# Designing a minibinder against an isochorismatase-like protein

The target is an isochorismatase-like domain-containing protein from Actinomycetes, possibly represented here by a single domain. Its site combines a partly hydrophobic pocket, an acidic rim and a tryptophan-bearing patch.

Target sequence: MTDTQTPGTPALLVVDVQRDVIAESIHPEATVETIRGLVERARARSVPVIWVRHHADEELVLGSDGWQIVPELDPGEDPVVEKRYGDSFADTDLQDQLRRVGADGVVLCGAQTDACIRGTFYGALYRGYPVTLVSDAHTTGDLRPWGAPVGPEESIALLNLYAENTSLPGVRGSVVTAAEAFGD

Starting binder, 93 residues: SSSESDSDENLFVRDLALGRELRKTAAALKAAGLDSDAEIDAVLRELIARMQKKYPGLAGSDKEDRSDAQKRANVNEVIPWLREEVRVIIARL

Co-folded model of the target and the binder:
């Protein structure tokens, strides 16, 4: 049971689960439902939830319908961090938000696997946060039109492999399923 | 601030536009009578192959750095071209 839950005081990061991001990702309905369940379990156990939302000038334009978090999810009074880069910490107040809620670890879910999830996984690790990736709660689109040698299922599996096997001095990555996250 | 145009050029943002257009293409093919996912996937793969031949710099780079404006222009050229290819395909169904 040592790796099924992050020790200490984790926060759940829900990254870029936005209408236009999810629309271009595989398993959109299943992923959103899994994340909805994670948020419910986190709240029931008083685990802080922090939302991250991406914006740019011509896609995910601030205030646009596609930029909004999907309607199945409700941030409520949780903090929402606005970002422009793949690493959710880059040029944001995310680290201040983590400190404000007393979090010393991160449980990570959202989209897209080989972009903002990958960027945030390493971004958190390099800043000294242990990171638990929820293996069935992140997704991505098909980058083969851009020359990627593999499809989105392989991208998801590969990030799960890296997350389980990355260690830095004093901090490591780990992986759980959504059913395992925040268990008693 | 100073990084806004750089953030718009990352692959994540660029792929949202192309991915949306390919999804619209799939829907248009289905509405035109291609009901099989396998048939729709085959047409999409052919369109992607044609796109990569016509715009060989879109997916990869040579040794030359590209400006953010050049990268956005390539996507803006691709989408109208793709729409026309789709129109022609549908007209022949």
């Amino acid at each position: 049971m040592t790796d099924t839950q992050t020790p200490g005081t984790p926060a759940l990061l829900v990254v870029d689960v936005q209408r236009d991001v999810i629309a271009e990702s595989i398993h959109p309905e299943a992923t959103v439902e899994t994340i909805r369940g994670l948020v419910e379990r986190a709240r029931a156990r008083s685990v802080p939830v922090i939302w991250v939302r991406h914006h740019a000038d011509e896609e995910l334009v601030l205030g646009s319908d596609g930029w909004q978090i999907v309607p199945e999810l409700d941030p409520g009074e949780d903090p929402v961090v606005e970002k422009r880069y793949g690493d959710s910490f880059a040029d944001t107040d995310l680290q201040d938000q983590l400190r404000r809620v007393g979090a010393d670890g991160v449980v990570l879910c959202g989209a897209q696997t080989d972009a903002c999830i990958r960027g945030t996984f390493y971004g958190a690790l390099y800043r000294g946060y242990p990171v638990t990736l929820v293996s069935d709660a992140h997704t991505t689109g098909d980058l083969r039109p851009w020359g990627a040698p593999v499809g989105p299922e392989e991208s998801i599996a590969l990030l799960n492999l890296y997350a389980e096997n990355t260690s830095l001095p004093g901090v490591r990555g780990s992986v759980v399923t959504a059913a395992e996250a925040f268990g008693d | 601030s100073s990084s806004e145009s750089d953030s718009d050029e990352n692959l994540f943002v660029r792929d949202l536009a192309l991915g949306r257009e390919l999804r619209k293409t799939a829907a248009a093919l289905k509405a035109a009578g291609l009901d099989s996912d396998a048939e729709i996937d085959a047409v999409l793969r052919e369109l992607i192959a044609r796109m990569q031949k016509k715009y060989p710099g879109l997916a990869g780079s040579d040794k030359e750095d590209r400006s953010d404006a050049q990268k956005r222009a390539n996507v803006n050229e691709v989408i109208p071209w793709l729409r026309e290819e789709v129109r022609v395909i549908i007209a022949r169904l």

All structures and outcomes here are computed, and none has been confirmed by experiment.

The binder's second helix makes most of the starting contacts, with support from the first and third helices and a loop. Each variant is compared with its parent, the best design so far.

Variant 1. S7Q is predicted to bind more loosely than the parent. In the binder's first helix, Ser7 hydrogen-bonds to target Arg84 and rests against Arg84 and Tyr85. Glutamine holds no lasting contact, perhaps because it is too long for this spot. Serine stays.

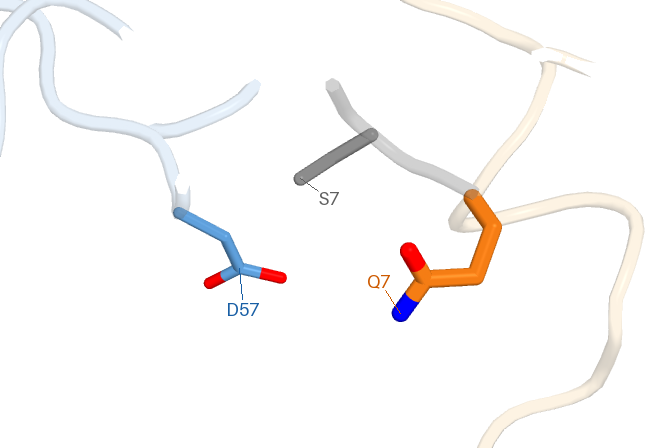
S7Q near target Asp57, with the old binder overlaid on the new pose, the old side chain gray, the new one orange and the target blue. Each close-up shows one of several predicted models, with close polar atoms joined by dashes; only those that persist from model to model count as bonds in the text.

Variant 2. L16V is evaluated for binding, and the prediction is strongly unfavorable. Binder Leu16, in the second helix, lies against target Val21, Glu24, Glu59 and Leu60. With valine, the binder cannot be placed reliably. Shorter reach and a weaker preference for helices may both contribute, and leucine is kept.

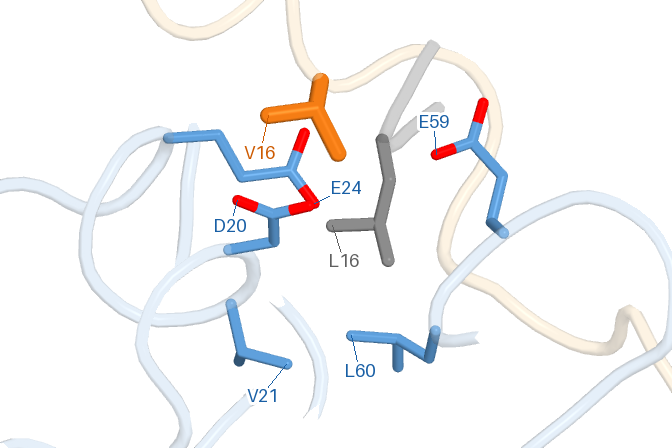
L16V beside target Asp20, Val21, Glu24, Glu59 and Leu60.

Variant 3. Were the binder to take on R23T, the expected result would be a large loss of binding. Its second-helix Arg23 forms a salt bridge with target Glu24 and a hydrogen bond to the backbone of target Ala23. Threonine, short and neutral, probably supplies neither. The pose becomes uncertain, and the mutation is dropped.

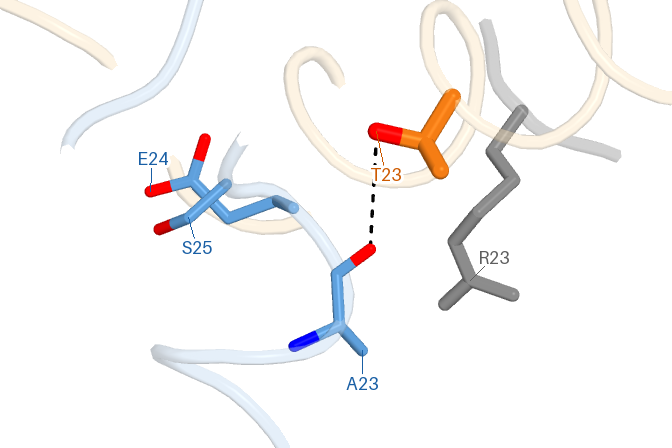
R23T beside target Ala23, Glu24 and Ser25.

Variant 4. The computed binding call for R20N is a large loss. One helical turn from Arg23, binder Arg20 pairs with target Glu59 and makes a backbone hydrogen bond with target Glu24. Asparagine yields no dependable complex, suggesting that the acidic rim favors a long, positive side chain here too. The parent stands.

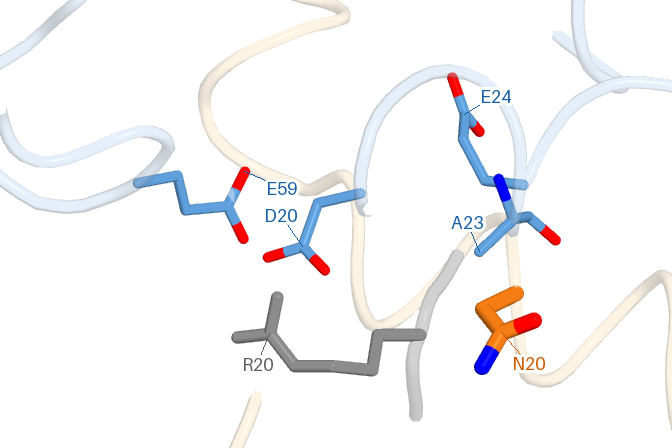
R20N near target Asp20, Ala23, Glu24 and Glu59.

Variant 5. In silico, N10S, F12H, L16V and I90M together should sharply lower affinity. Binder Phe12 fills the target pocket formed by Val21, His54, Leu60, Gln112, Ala115 and Cys116, with binder Leu16 alongside. The binder's loop residue Asn10 only grazes target Arg84, and its fourth-helix Ile90 makes no stable contact. No clear pose emerges, and the set is discarded. L16V is damaging alone, so this says little about the other mutations.

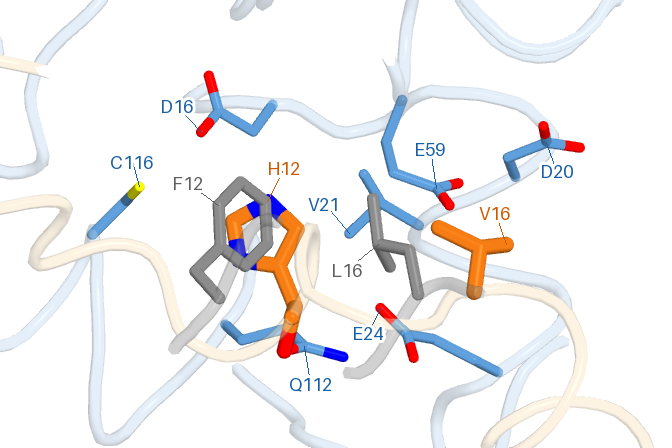
F12H and L16V among target Val21, Glu24, Glu59, Gln112 and Cys116.

Variant 6. F12H alone is flagged as likely to loosen predicted binding. Where phenylalanine fills the pocket, histidine merely brushes target His54, and the binder shifts. A smaller, more polar ring seems poorly suited to the nonpolar surfaces of target Val21 and Leu60. Phenylalanine remains.

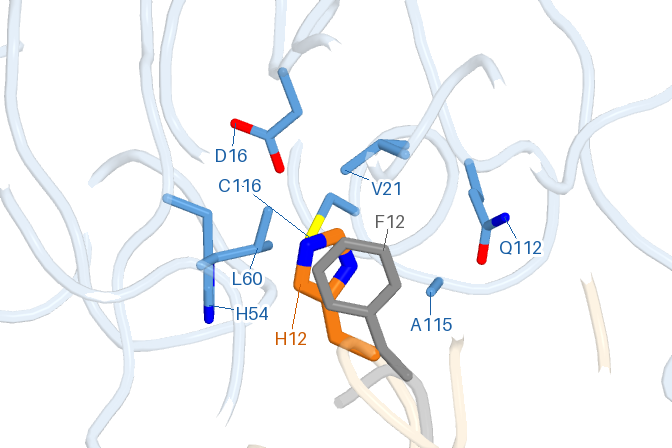
F12H with target Val21, His54, Leu60, Gln112, Ala115 and Cys116.

Variant 7. D15L is assessed, and its modelled effect on binding is unfavorable. Binder Asp15, in the second helix, sits against target Leu143 and Trp146 and hydrogen-bonds to the tryptophan. Leucine still touches Trp146 but loses the bond and the Leu143 contact. Even beside hydrophobic residues, a hydrogen-bond acceptor appears useful. The mutation is not kept.

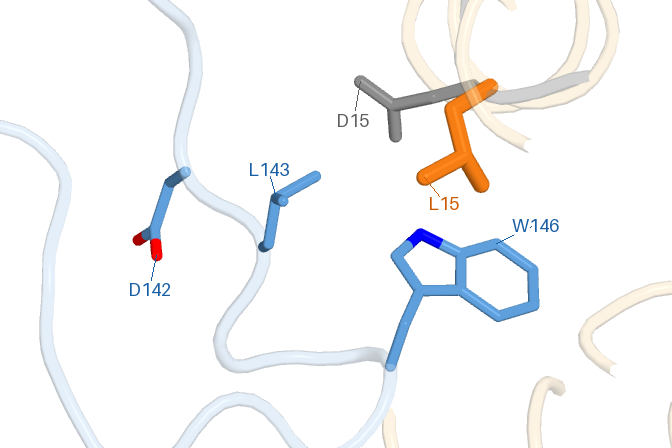
D15L beside target Asp142, Leu143 and Trp146.

Variant 8. Were the binder to carry S7N, D8E, R23H and R72I, predicted binding would fall steeply. In the parent, Ser7 and Asp8 hydrogen-bond to target Arg84 and the target Asp57 backbone, respectively, while fourth-helix Arg72 skims target Glu58. The variant has no trustworthy placement and is set aside. Losing binder Arg23's salt bridge is a plausible cause, as in R23T, but these mutations cannot be separated.

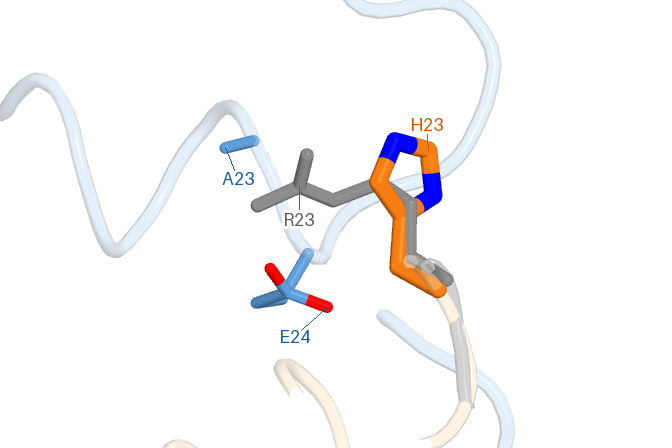
R23H near target Ala23 and Glu24, with the variant overlaid on the parent's pose.

Variant 9. The predicted binding call for F12L is a loss. Leucine reaches most of the pocket but misses target Ala115. Binder Asn10 gains hydrogen bonds to target His54 and the Arg84 backbone, while binder Leu11 leaves target Trp146. Hydrophobicity alone seems insufficient, and the size and shape of the phenyl ring probably matter. Phe12 is retained.

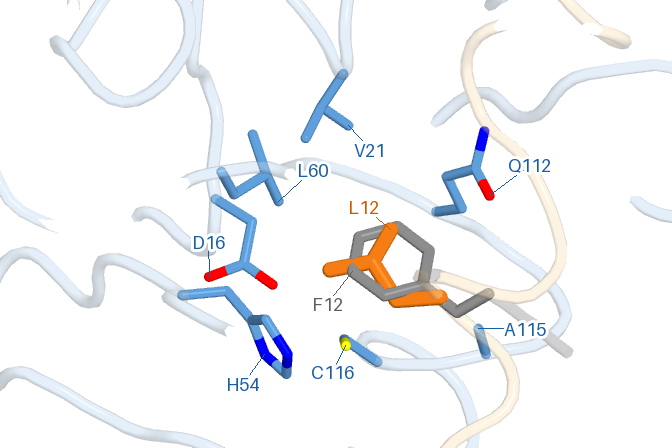
F12L with target Val21, His54, Leu60, Gln112, Ala115 and Cys116.

Variant 10. By computation, F12Q, V13H, R20Y and A59L should greatly reduce affinity. The parent's Val13 touches target Ala56 and Glu59, and its loop residue Ala59 touches target Trp146. The variant cannot be positioned with confidence and is dropped. It removes both the pocket phenylalanine and a salt-bridging arginine, either of which might explain the result.

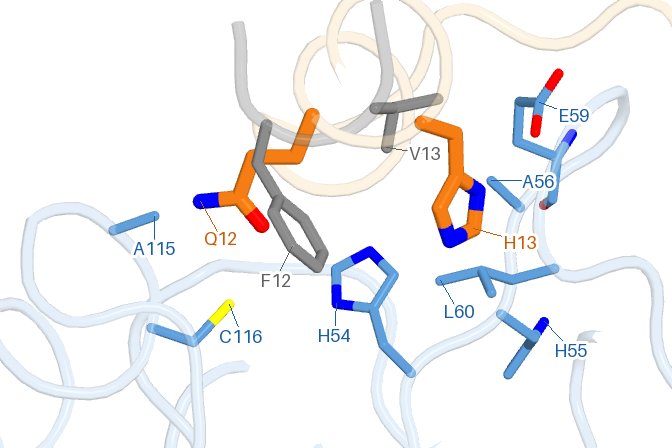
F12Q and V13H near target His54, Ala56, Glu59 and Leu60, overlaid on the parent's pose.

Variant 11. The combination D8K, F12Y, L16P and L58S is predicted to bind far more loosely than the parent. It alters binder residues that meet target Asp57, the pocket and Trp146, and leaves the pose unresolved. Proline may disrupt the second helix, and tyrosine's hydroxyl may crowd the pocket, though neither effect is isolated. The starting design remains the parent.

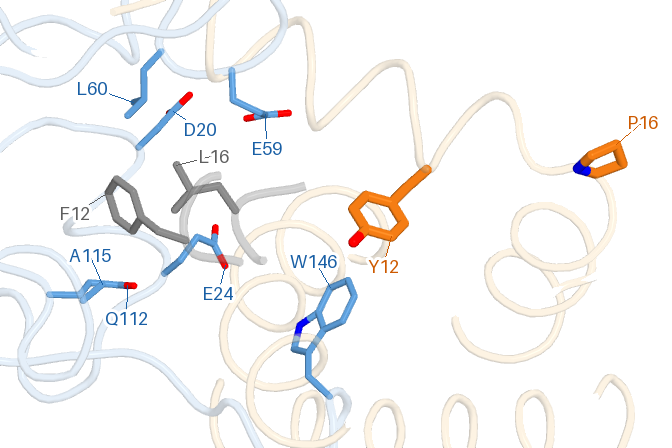
F12Y and L16P near target Glu24, Glu59, Leu60 and Gln112, overlaid on the parent's pose.

Variant 12. L58V is evaluated for binding, and the prediction is strongly favorable. This binder loop position touches target Trp146 both before and after. Nearby, binder Tyr55 now also meets Trp146, and binder Lys54 gains a salt bridge to target Glu58, although binder Ile48 leaves target Pro145. The benefit may therefore come from the way the loop and its neighbors settle. This variant becomes the parent.

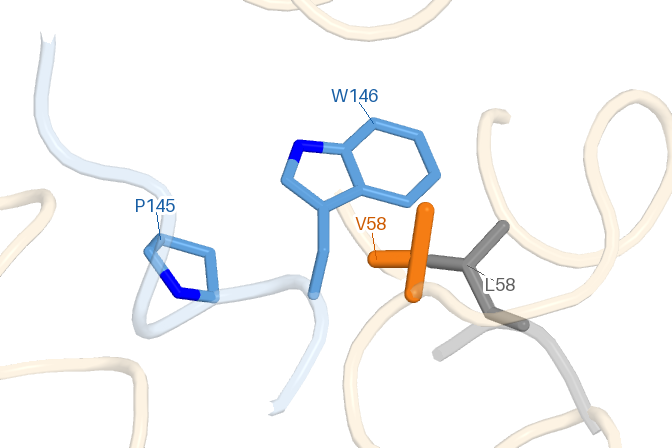
L58V beside target Pro145 and Trp146.

Variant 13. Were this parent to take on D6P, R14H, K54L and Y55H, a large loss of binding would be expected. Binder Asp6 rests on target Tyr85, binder Arg14 and Tyr55 contact target Trp146, and binder Lys54 pairs with target Glu58. No reliable complex forms in the prediction. The missing charges, altered tryptophan packing or a proline in the first helix could each contribute. None is carried forward.

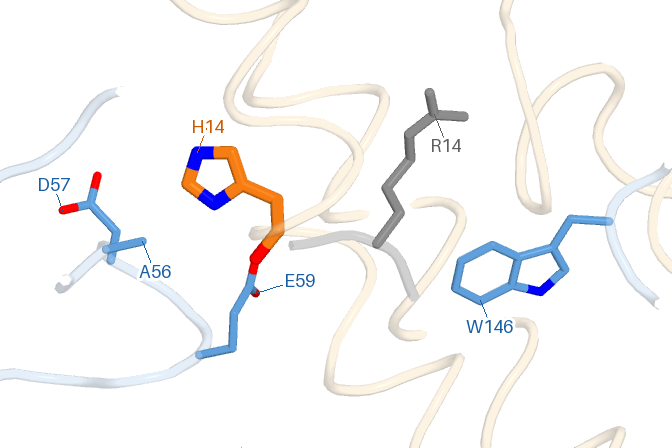
R14H with target Ala56, Asp57, Glu59 and Trp146.

Variant 14. The modelled binding call for P80A is a large loss. Neither residue at this fourth-helix position has a persistent target contact, so direct contacts do not explain it. The binder shifts, and its Lys54, Tyr55 and Val78 lose target Glu58, Trp146 and Pro145, respectively. Proline may shape the helix in a way that positions these residues, and it stays.

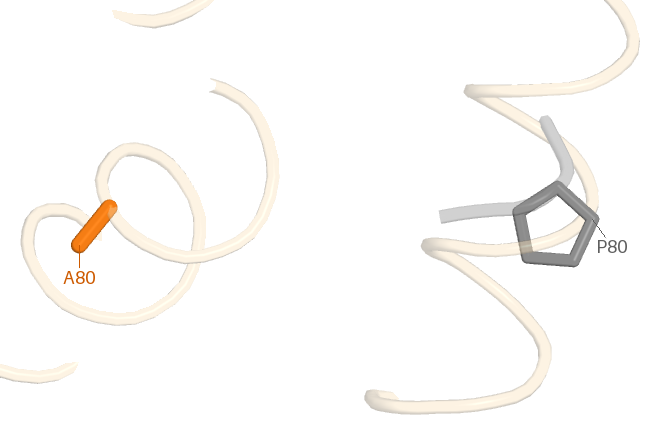
P80A with the old binder overlaid on the new pose and no target residue near enough to draw.

Variant 15. In silico, S7P, F12L, D15N and L16V should lower affinity. In a shifted pose, binder Pro7 meets target Arg84 and Tyr85, while Leu12 again misses target Ala115. Binder Asn15 hydrogen-bonds to target Gln112 in place of Trp146, and binder Val16 gains target Asp20 but loses Glu24 and Leu60. Valine can thus be accommodated in this setting, but reduced packing around the pocket probably still costs. The parent is unchanged.

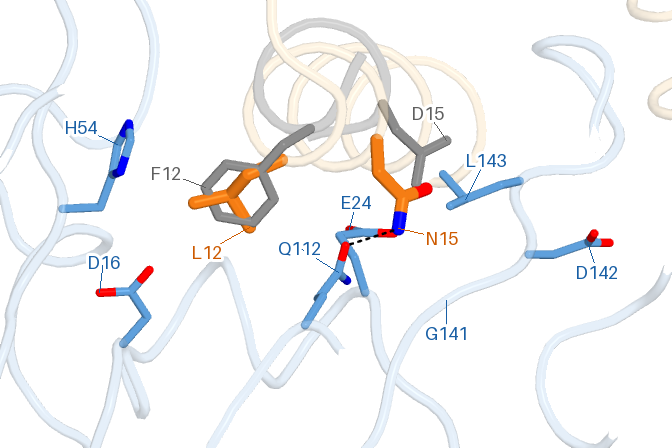
F12L and D15N among target Glu24, His54, Gln112 and Leu143.

Variant 16. D15A is flagged as probably looser than the parent in the prediction. Alanine removes a negative charge near target Glu24 and still touches target Trp146, but gives up the hydrogen bond and the contact with target Leu143. Those losses, shared with D15L, seem to outweigh any relief from repulsion. Alanine is not adopted.

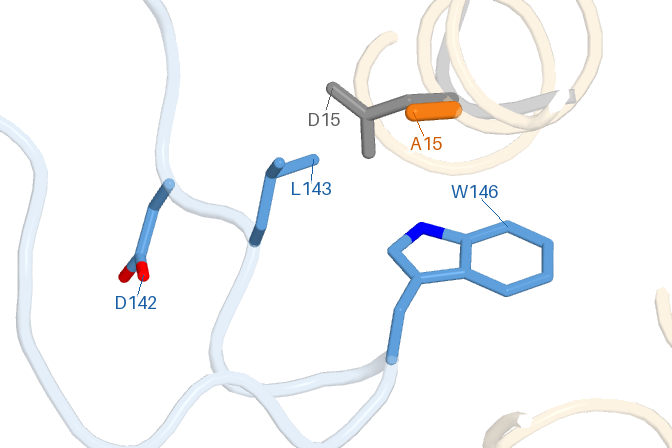
D15A beside target Asp142, Leu143 and Trp146.

Variant 17. D15N, A49P, V58F and W81I are evaluated together, and the predicted effect on binding is favorable. Here binder Asn15 keeps the packing on target Leu143 and Trp146 and the hydrogen bond to Trp146, without a like charge near target Glu24. Binder Phe58 reaches target Pro145 as well as Trp146. In the binder's fourth helix, Ile81 contacts target Arg144 and Pro145 as tryptophan does in the parent, while third-helix Pro49 makes no steady contact. Reduced repulsion and broader packing are plausible reasons, but no single mutation can take the credit. All four are kept.

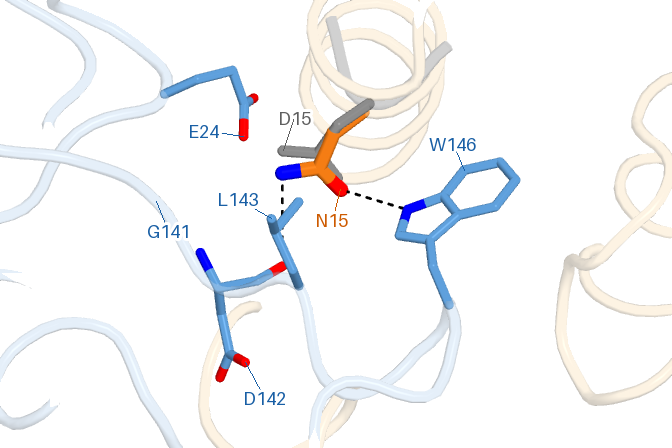
D15N with target Glu24, Asp142, Leu143 and Trp146.

Variant 17 is the best design overall and is predicted to bind far better than the start, from which it differs by D15N, A49P, L58F and W81I.

Final sequence: SSSESDSDENLFVRNLALGRELRKTAAALKAAGLDSDAEIDAVLRELIPRMQKKYPGFAGSDKEDRSDAQKRANVNEVIPILREEVRVIIARL

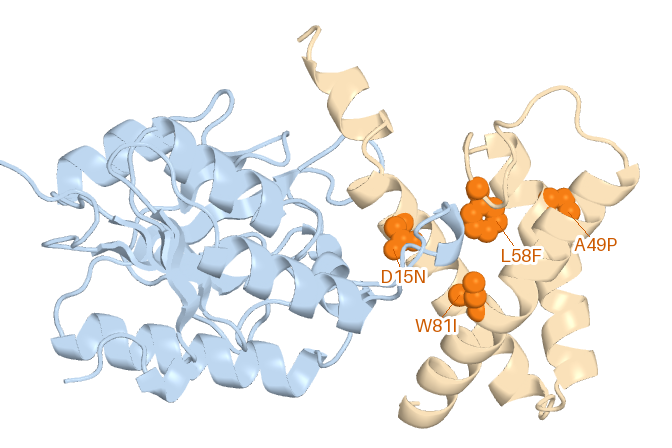
The final complex, with the target pale blue, the binder pale orange and side chains that differ from the start as orange spheres.

The predictions favor an interface carried by the binder's second helix. Phe12 fills the pocket, Leu16 packs beside it, and the long, positive Arg20 and Arg23 pair with target Glu59 and Glu24. Binder position 15 suits a small polar side chain that can hydrogen-bond to target Trp146. Aspartate does so, as does asparagine in the best design, though asparagine is never tested alone.

Around target Pro145 and Trp146, the predictions favor nonpolar packing from binder Tyr55, position 58 and the fourth helix. Valine outperforms leucine at 58, and phenylalanine works there in combination. They argue against smaller or more polar residues at binder position 12, a shorter one at 16, neutral replacements at 20 and 23, purely nonpolar ones at 15, and glutamine at 7. They also favor keeping binder Pro80, even though it makes no lasting contact with the target.